The target is the bacterial sulfur carrier protein ThiS: MKITVNGKSLEISANTTVQQLVEQLDLGHERIAVEHNRHILDPGDFATATIEEGDTLEIVRFVGGG

The starting binder is a nanobody (VHH) of 119 residues: QLQLVESGGGLVQAGGSLRLSCTASGRTDPMGWFRQGPGKEREFVALINEDGRSAYYADSVKGRFTISRDNAKNTLYLQMNSLKSEDTAVYYCAAYLRSDDITPMDEYWGKGTRVTVSS

Modelled complex:
């Protein structure tokens, strides 16, 4: 299925969760926020949020800090 | 170059309220607030999406802080209510712009505004 991540098209497998996408993009060890279809997800919801055809995601990585 | 200027910090009594502002020199995608207390690492406070309709908060500030934005003015706000001494920190505005890469956005920071909560 085709989705949009940070304004760019991406093809992924059916039945992919937000957590699985984050891991496929090699961001599983990063401090990140994810907006799924204009809704910023609680990190606890990543594993159950299912991605569908035509979905949009915005992923930010927090690089700031001390 | 994107510039972020925070304002509104100051000294406030515990239980009081304060509103922070951050003016960006151009359009951004998500924006957020971070803070750094004395001797601590910088920590996440709140994030708001591009159109201002979805927000996410750190557990420590939920129910007390409200993030908002006015895109006509390129301005981000943080309304802080029921302030506690542990909210004492330098508060930093953060903004994000899409890059040529699929995943990392370019991250920009302001210089910070100091908030001191006295008992």

Residues are numbered sequentially along each chain, without an antibody numbering scheme. The site spans several strands and loops of ThiS. The binder's third complementarity-determining region (CDR3) lies against target V5 to L10, L25, L27 and the stretch from E58 to V63. Its CDR2 region meets target E35 and R38 to P43, its CDR1 sits near target E58, and its framework residues F34 and F44 cover target F62. All structures and binding effects described here are computed predictions, and none has been measured.

The first mutant carries T103S in CDR3. Binder T103 rests against target L25 and L27, and its backbone forms a hydrogen bond with target N6. The mutant ranks about level with the starting design, so threonine stays. Serine keeps the backbone bond but loses both leucines, while binder P104 picks up L27, which may offset the missing methyl group.

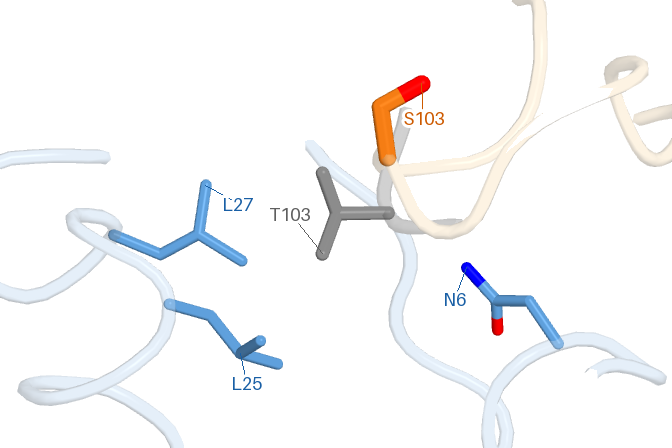
T103S near target N6, L25 and L27, with the old side chain in gray, the new one in orange and target residues in blue. Only one of the repeated predictions is pictured each time, with dashes for its possible hydrogen bonds; the description keeps to bonds found in a majority of the models.

M105V shortens a CDR3 methionine that lies against target N6, E58 and V60. The modelled interaction is essentially unchanged, and the mutation is not kept. Valine only grazes target R61, but binder Y96 gains a hydrogen bond to the R61 backbone, and binder D29 comes near the like charge of target E35. Gains and losses may roughly cancel.

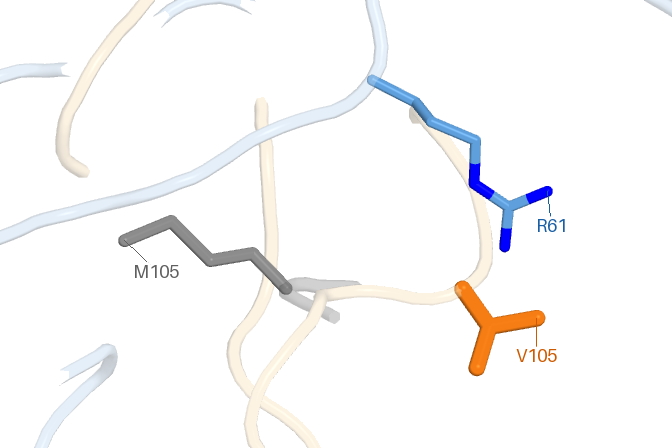
M105V beside target R61, with the old binder laid onto the new pose.

N49D and S54T come together in CDR2. Binder N49 hydrogen-bonds to target E35 and the R38 backbone and touches I40, while binder S54 touches target H39 and bonds to the I40 backbone. This mutant ranks far lower and is dropped. Its position on the target cannot be predicted reliably, so there are no new contacts to read. Repulsion between the new aspartate and E35 is a plausible cause, though the branched threonine could also contribute.

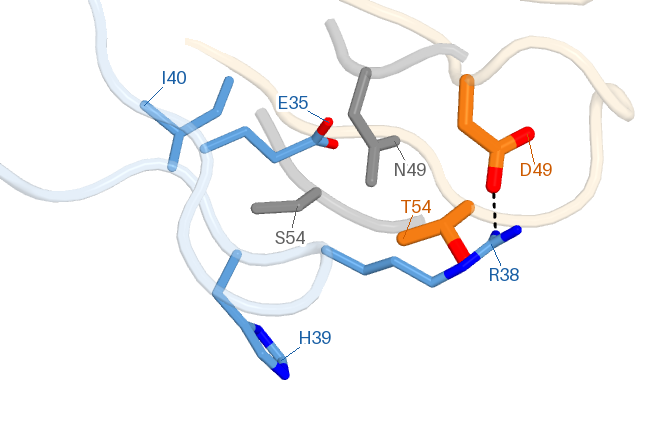
N49D and S54T with target E35, R38, H39 and I40.

M105L puts leucine in place of the methionine that meets target N6, E58 and V60. The ranking hardly moves, and methionine remains. Leucine holds N6 and V60 but gives up E58, and binder D29 again approaches target E35. Together with the valine result, this suggests that the position accepts several aliphatic shapes.

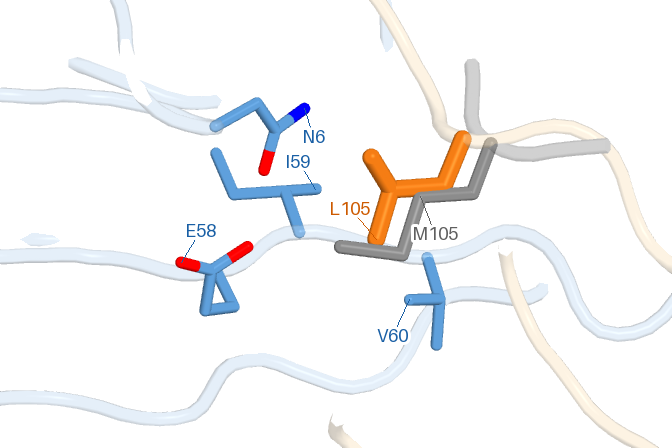
M105L with target N6, E58, I59 and V60.

P104N replaces a CDR3 proline that only brushes target R61. The mutant ranks higher and becomes the best design so far. Asparagine makes light contact with target N6, R61 and V63. Such faint contacts do not settle the cause, but a polar amide may suit these surroundings, or the loop may sit better without the constraint of proline's ring.

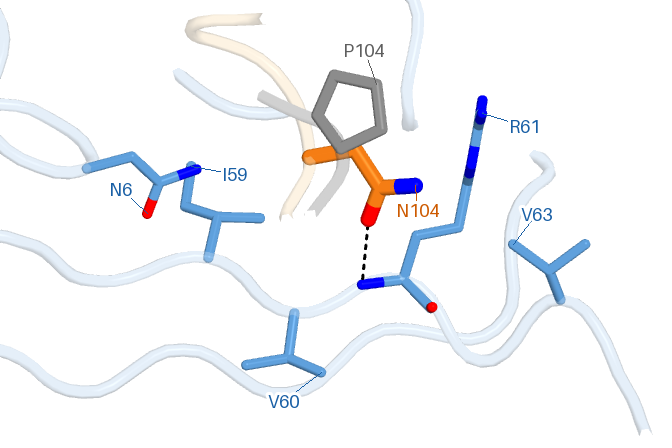
P104N among target N6, I59, V60, R61 and V63.

On that N104 background, A55I enlarges a CDR2 alanine at the fringe of target I40. The modelled interaction gets much weaker, so alanine stays. Isoleucine makes no better contact with I40, while binder N49 loses its hydrogen bond and packing with target E35, and binder M105 loses target E58. The added bulk probably displaces neighbouring parts of the interface.

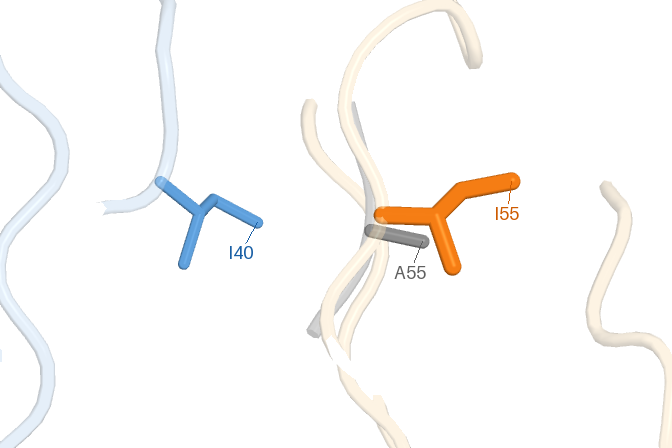
A55I next to target I40.

M105Y introduces an aromatic ring where methionine, in the best design so far, touches target N6 and E58. It ranks lower and is set aside. Tyrosine lies against target N6, I59 and V60 and hydrogen-bonds to E58, and binder D29 is no longer close to E58. These changes look helpful and do not explain the result, although a rigid ring may fit less easily than an aliphatic chain.

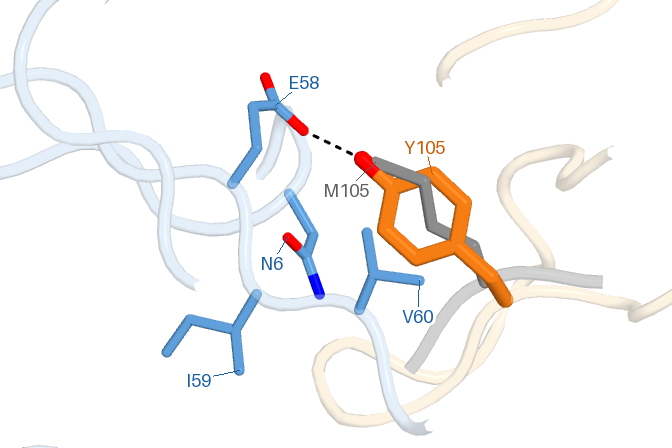
M105Y with target N6, E58, I59 and V60.

D100E lengthens an acidic CDR3 residue that now has only glancing contact with target K8. The two designs rank about equally, and aspartate is retained. Glutamate is just as marginal at K8, so keeping the same charge at this edge probably changes little. Elsewhere, binder D51 loses its salt bridge to target R38 at no evident cost.

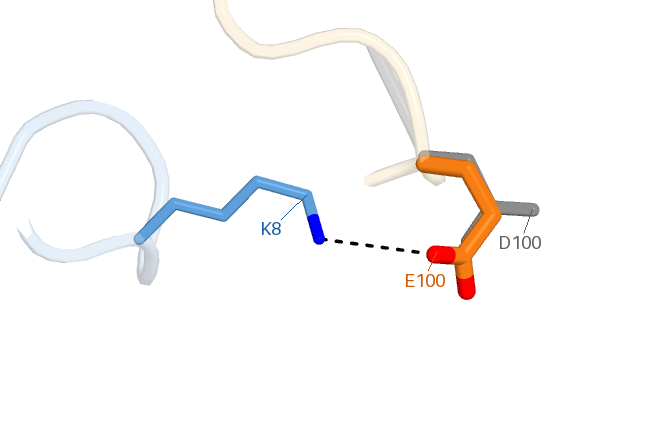
D100E beside target K8.

N104T exchanges the asparagine that lightly meets target N6, R61 and V63. The modelled interaction weakens, and N104 stays. Threonine skims target N6, I59 and R61. Binder S54 gains a hydrogen bond to target H39, but binder N49 loses its bond to target E35 and binder Y96 leaves target F62. Branching close to the backbone may shift the loop, so polarity alone seems insufficient here.

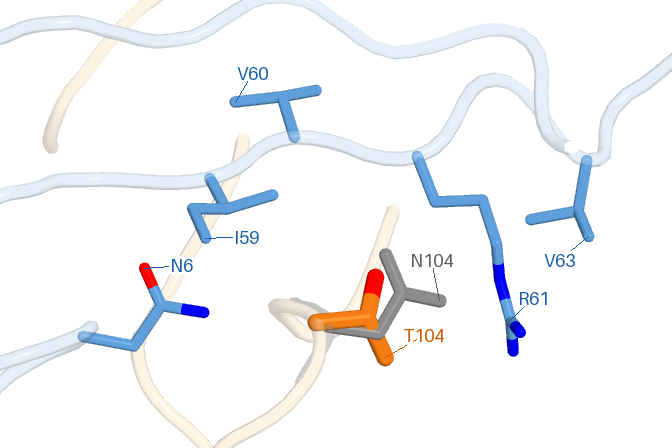
N104T among target N6, I59, V60, R61 and V63.

D101T removes a CDR3 negative charge just within reach of target K8. This mutant ranks lower and is discarded. Threonine has the same faint contact, so the contacts offer no explanation. Aspartate may supply longer-range attraction to the lysine or help shape the loop.

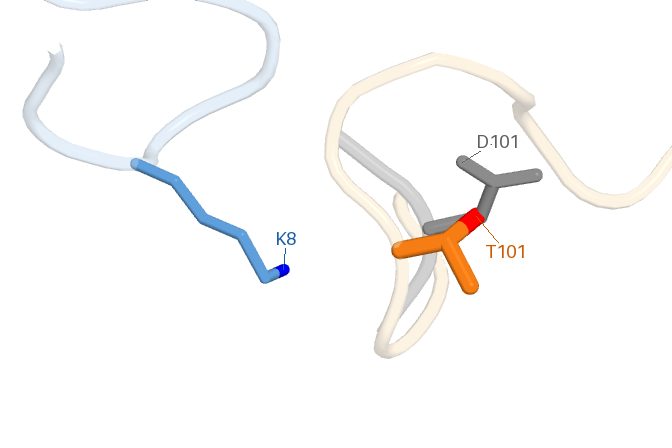
D101T beside target K8.

D29S and R98P alter two binder residues near target E58. D29, in CDR1, holds a like charge close to it, while R98, in CDR3, forms a salt bridge with it and lies along target N6 and G7. The pair weakens the modelled interaction and is not carried forward. Serine hydrogen-bonds to E58, but proline retains only a trace of contact with N6. Binder Y96 also loses target F62, and binder E107 and W109 lose target G64. Removal of the arginine is the likelier cause, though this mutant cannot separate the two mutations.

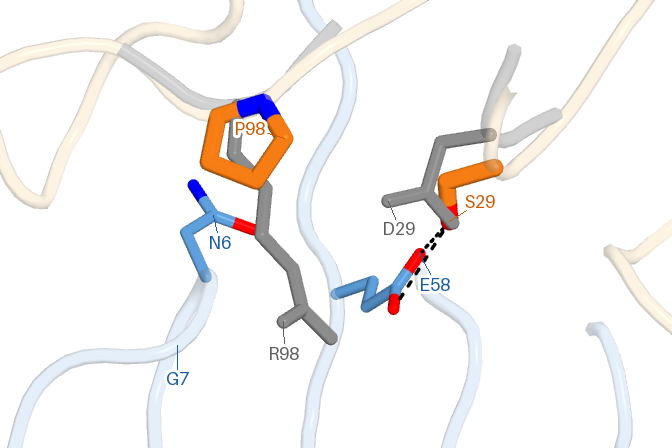
D29S and R98P with target N6, G7 and E58.

D29N changes only the aspartate near target E58, swapping it for a neutral residue of similar size. The modelled interaction gets stronger, making this the best design so far, with both D29N and P104N. Asparagine has no lasting target contact, and the salt bridge from binder D51 to target R38 disappears. The gain most likely comes from relieving repulsion, which shows how a mutation can help without adding a bond of its own.

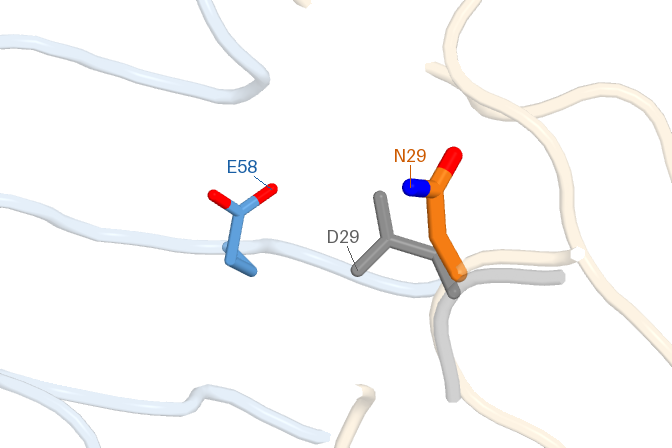
D29N near target E58.

The next mutant combines Y56Q and D100S. Binder Y56 spreads across target I40, D42 and P43, whereas binder D100 only grazes target K8. It ranks lower, and neither mutation is kept. Glutamine reaches I40 alone, and serine remains marginal at K8. Binder P30, N104 and E107 also lose, respectively, a contact with target V60 and hydrogen bonds to R61 and the V63 backbone. Losing the broad aromatic face may be the main cost, but the lost charge could matter too.

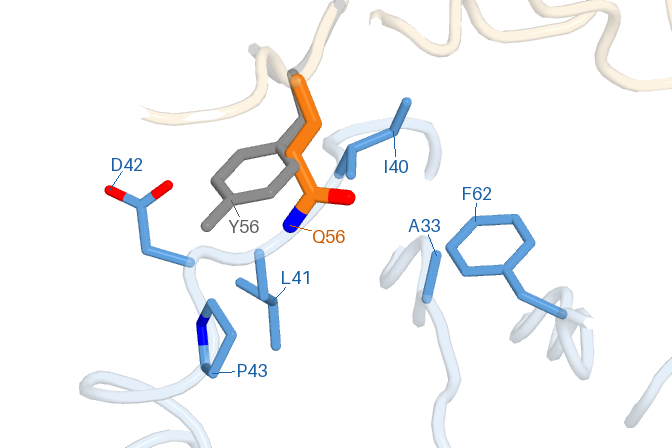
Y56Q with nearby target residues, including I40, D42 and P43.

L97N and E107Q both fall in CDR3. Binder L97 has no consistent target contact, while binder E107 touches target V63 and hydrogen-bonds to the backbone of V63 and G64. The modelled interaction is weaker, so the pair is dropped. Glutamine still touches V63 but makes neither bond, and binder Y96 and W109 lose target F62 and G64, respectively. From this mutant alone, either mutation could be responsible.

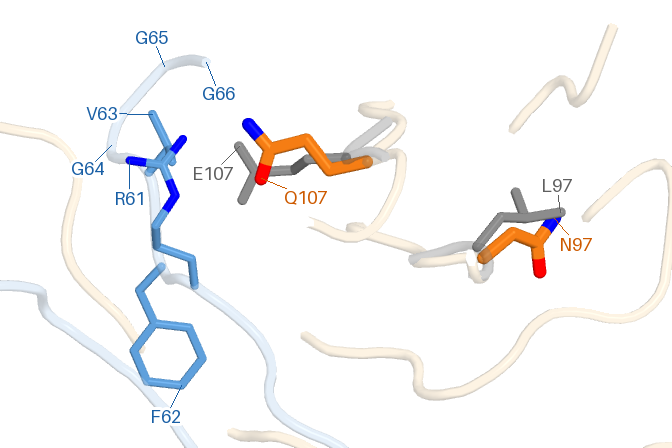
L97N and E107Q with target residues R61 to G66.

L97N is then made alone, at the same leucine with no regular partner on the target. It also ranks below the best design so far, and leucine stays. Asparagine finds no partner either, while binder P30 loses target V60 and binder D51 regains its bridge to target R38. Leucine may support the binder's loops from within, and its loss could account for the previous result.

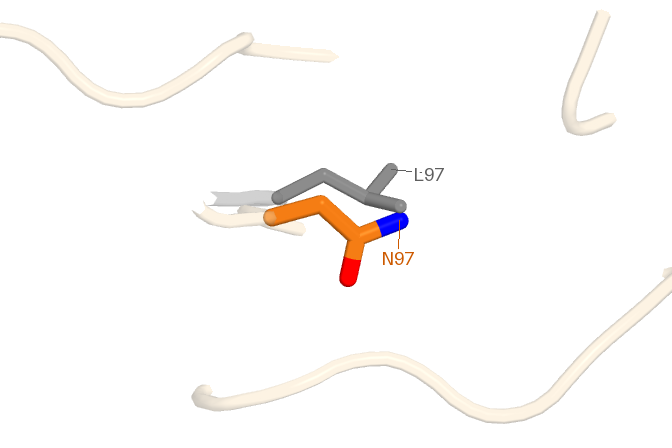
L97N, with no target residue close enough to be drawn.

M105Y and E107F place two rings in CDR3. Binder M105 contacts target N6, E58 and V60, and binder E107 bonds to the backbone of target V63 and G64. The mutant ranks far lower and is rejected. Tyrosine meets target N6, L27, I59 and V60, and phenylalanine meets V60 and F62. However, the backbone bonds vanish, binder Y96 loses F62, and binder N104 loses its bond to target R61. Since M105Y ranks lower on an earlier background, a second ring may compound a poor fit.

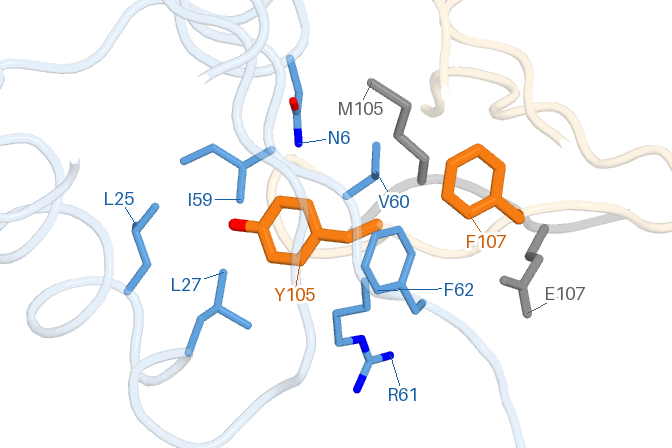
M105Y and E107F with target residues including N6, L27, I59, V60 and F62.

S99T adds a methyl group to a CDR3 serine that skims target K8. The modelled interaction stays much the same, so serine remains. Threonine is equally peripheral, which probably explains the tolerance. Salt bridges appear from binder D51 to target R38 and from binder D100 to target K8, without a clear benefit.

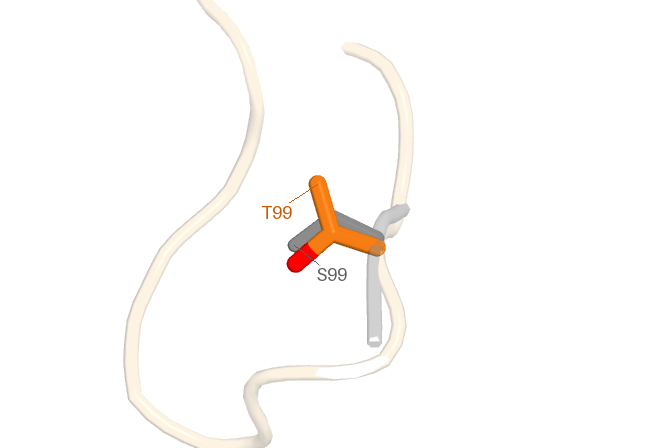
S99T, with no target residue near enough to be shown.

P30L in CDR1 is paired with E107Q. Binder P30 rests on target V60, while binder E107 touches target V63 and bonds to the V63 and G64 backbone. This mutant ranks higher, and both mutations are kept. Leucine lies against target E58, and glutamine only brushes target R61 and V63. Binder Y56 loses target D42, and binder Y96 loses target F62, so the contacts do not readily explain the gain. Leucine may seat CDR1 better, or shedding a negative charge may help, but neither mutation is tested alone.

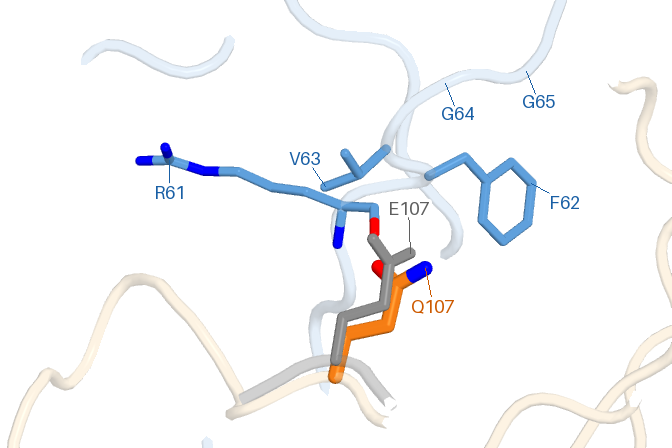
E107Q with target residues R61 to G65.

The best design overall carries D29N, P30L, P104N and E107Q, ranks far higher than the start, and has a confidently predicted interface: QLQLVESGGGLVQAGGSLRLSCTASGRTNLMGWFRQGPGKEREFVALINEDGRSAYYADSVKGRFTISRDNAKNTLYLQMNSLKSEDTAVYYCAAYLRSDDITNMDQYWGKGTRVTVSS

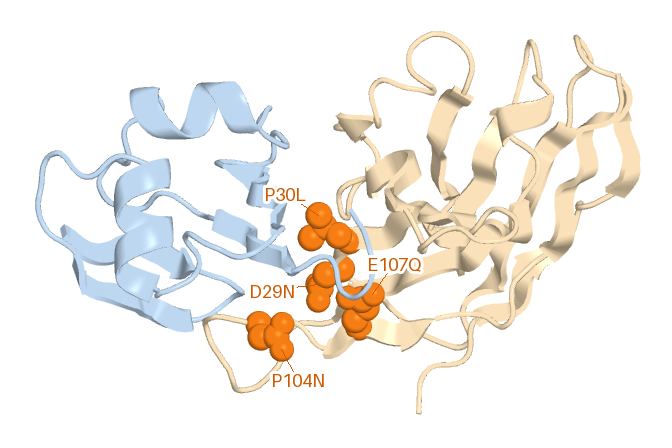
The final complex, with the target in pale blue, the binder in pale orange and the side chains that differ from the start as orange spheres.

Against ThiS, the predictions favor a binder that covers the exposed hydrophobic residues. Binder F34, F44 and L47 surround target F62, binder L47 and Y56 cover target I40, and binder Y96 and M105 meet target V60. Binder I102 lies against target V5, K8 and L10, and binder T103 against target L25 and L27. Polar anchors complete the fit: binder N49 bonds to target E35 and the R38 backbone, binder S54 to the target I40 backbone, and binder R98 to target E58.

On the binder, the predictions favor a neutral residue at 29, asparagine at 104, an aliphatic chain at 105, and leucine at 30 together with glutamine at 107. They also favor keeping a small residue at 55, L97, D101 and probably the ring at 56, while conservative changes at 99, 100 and 103 matter little. They disfavor tyrosine at 105, especially with phenylalanine at 107, and suggest avoiding both the loss of R98 and acidic side chains facing target E35 or E58.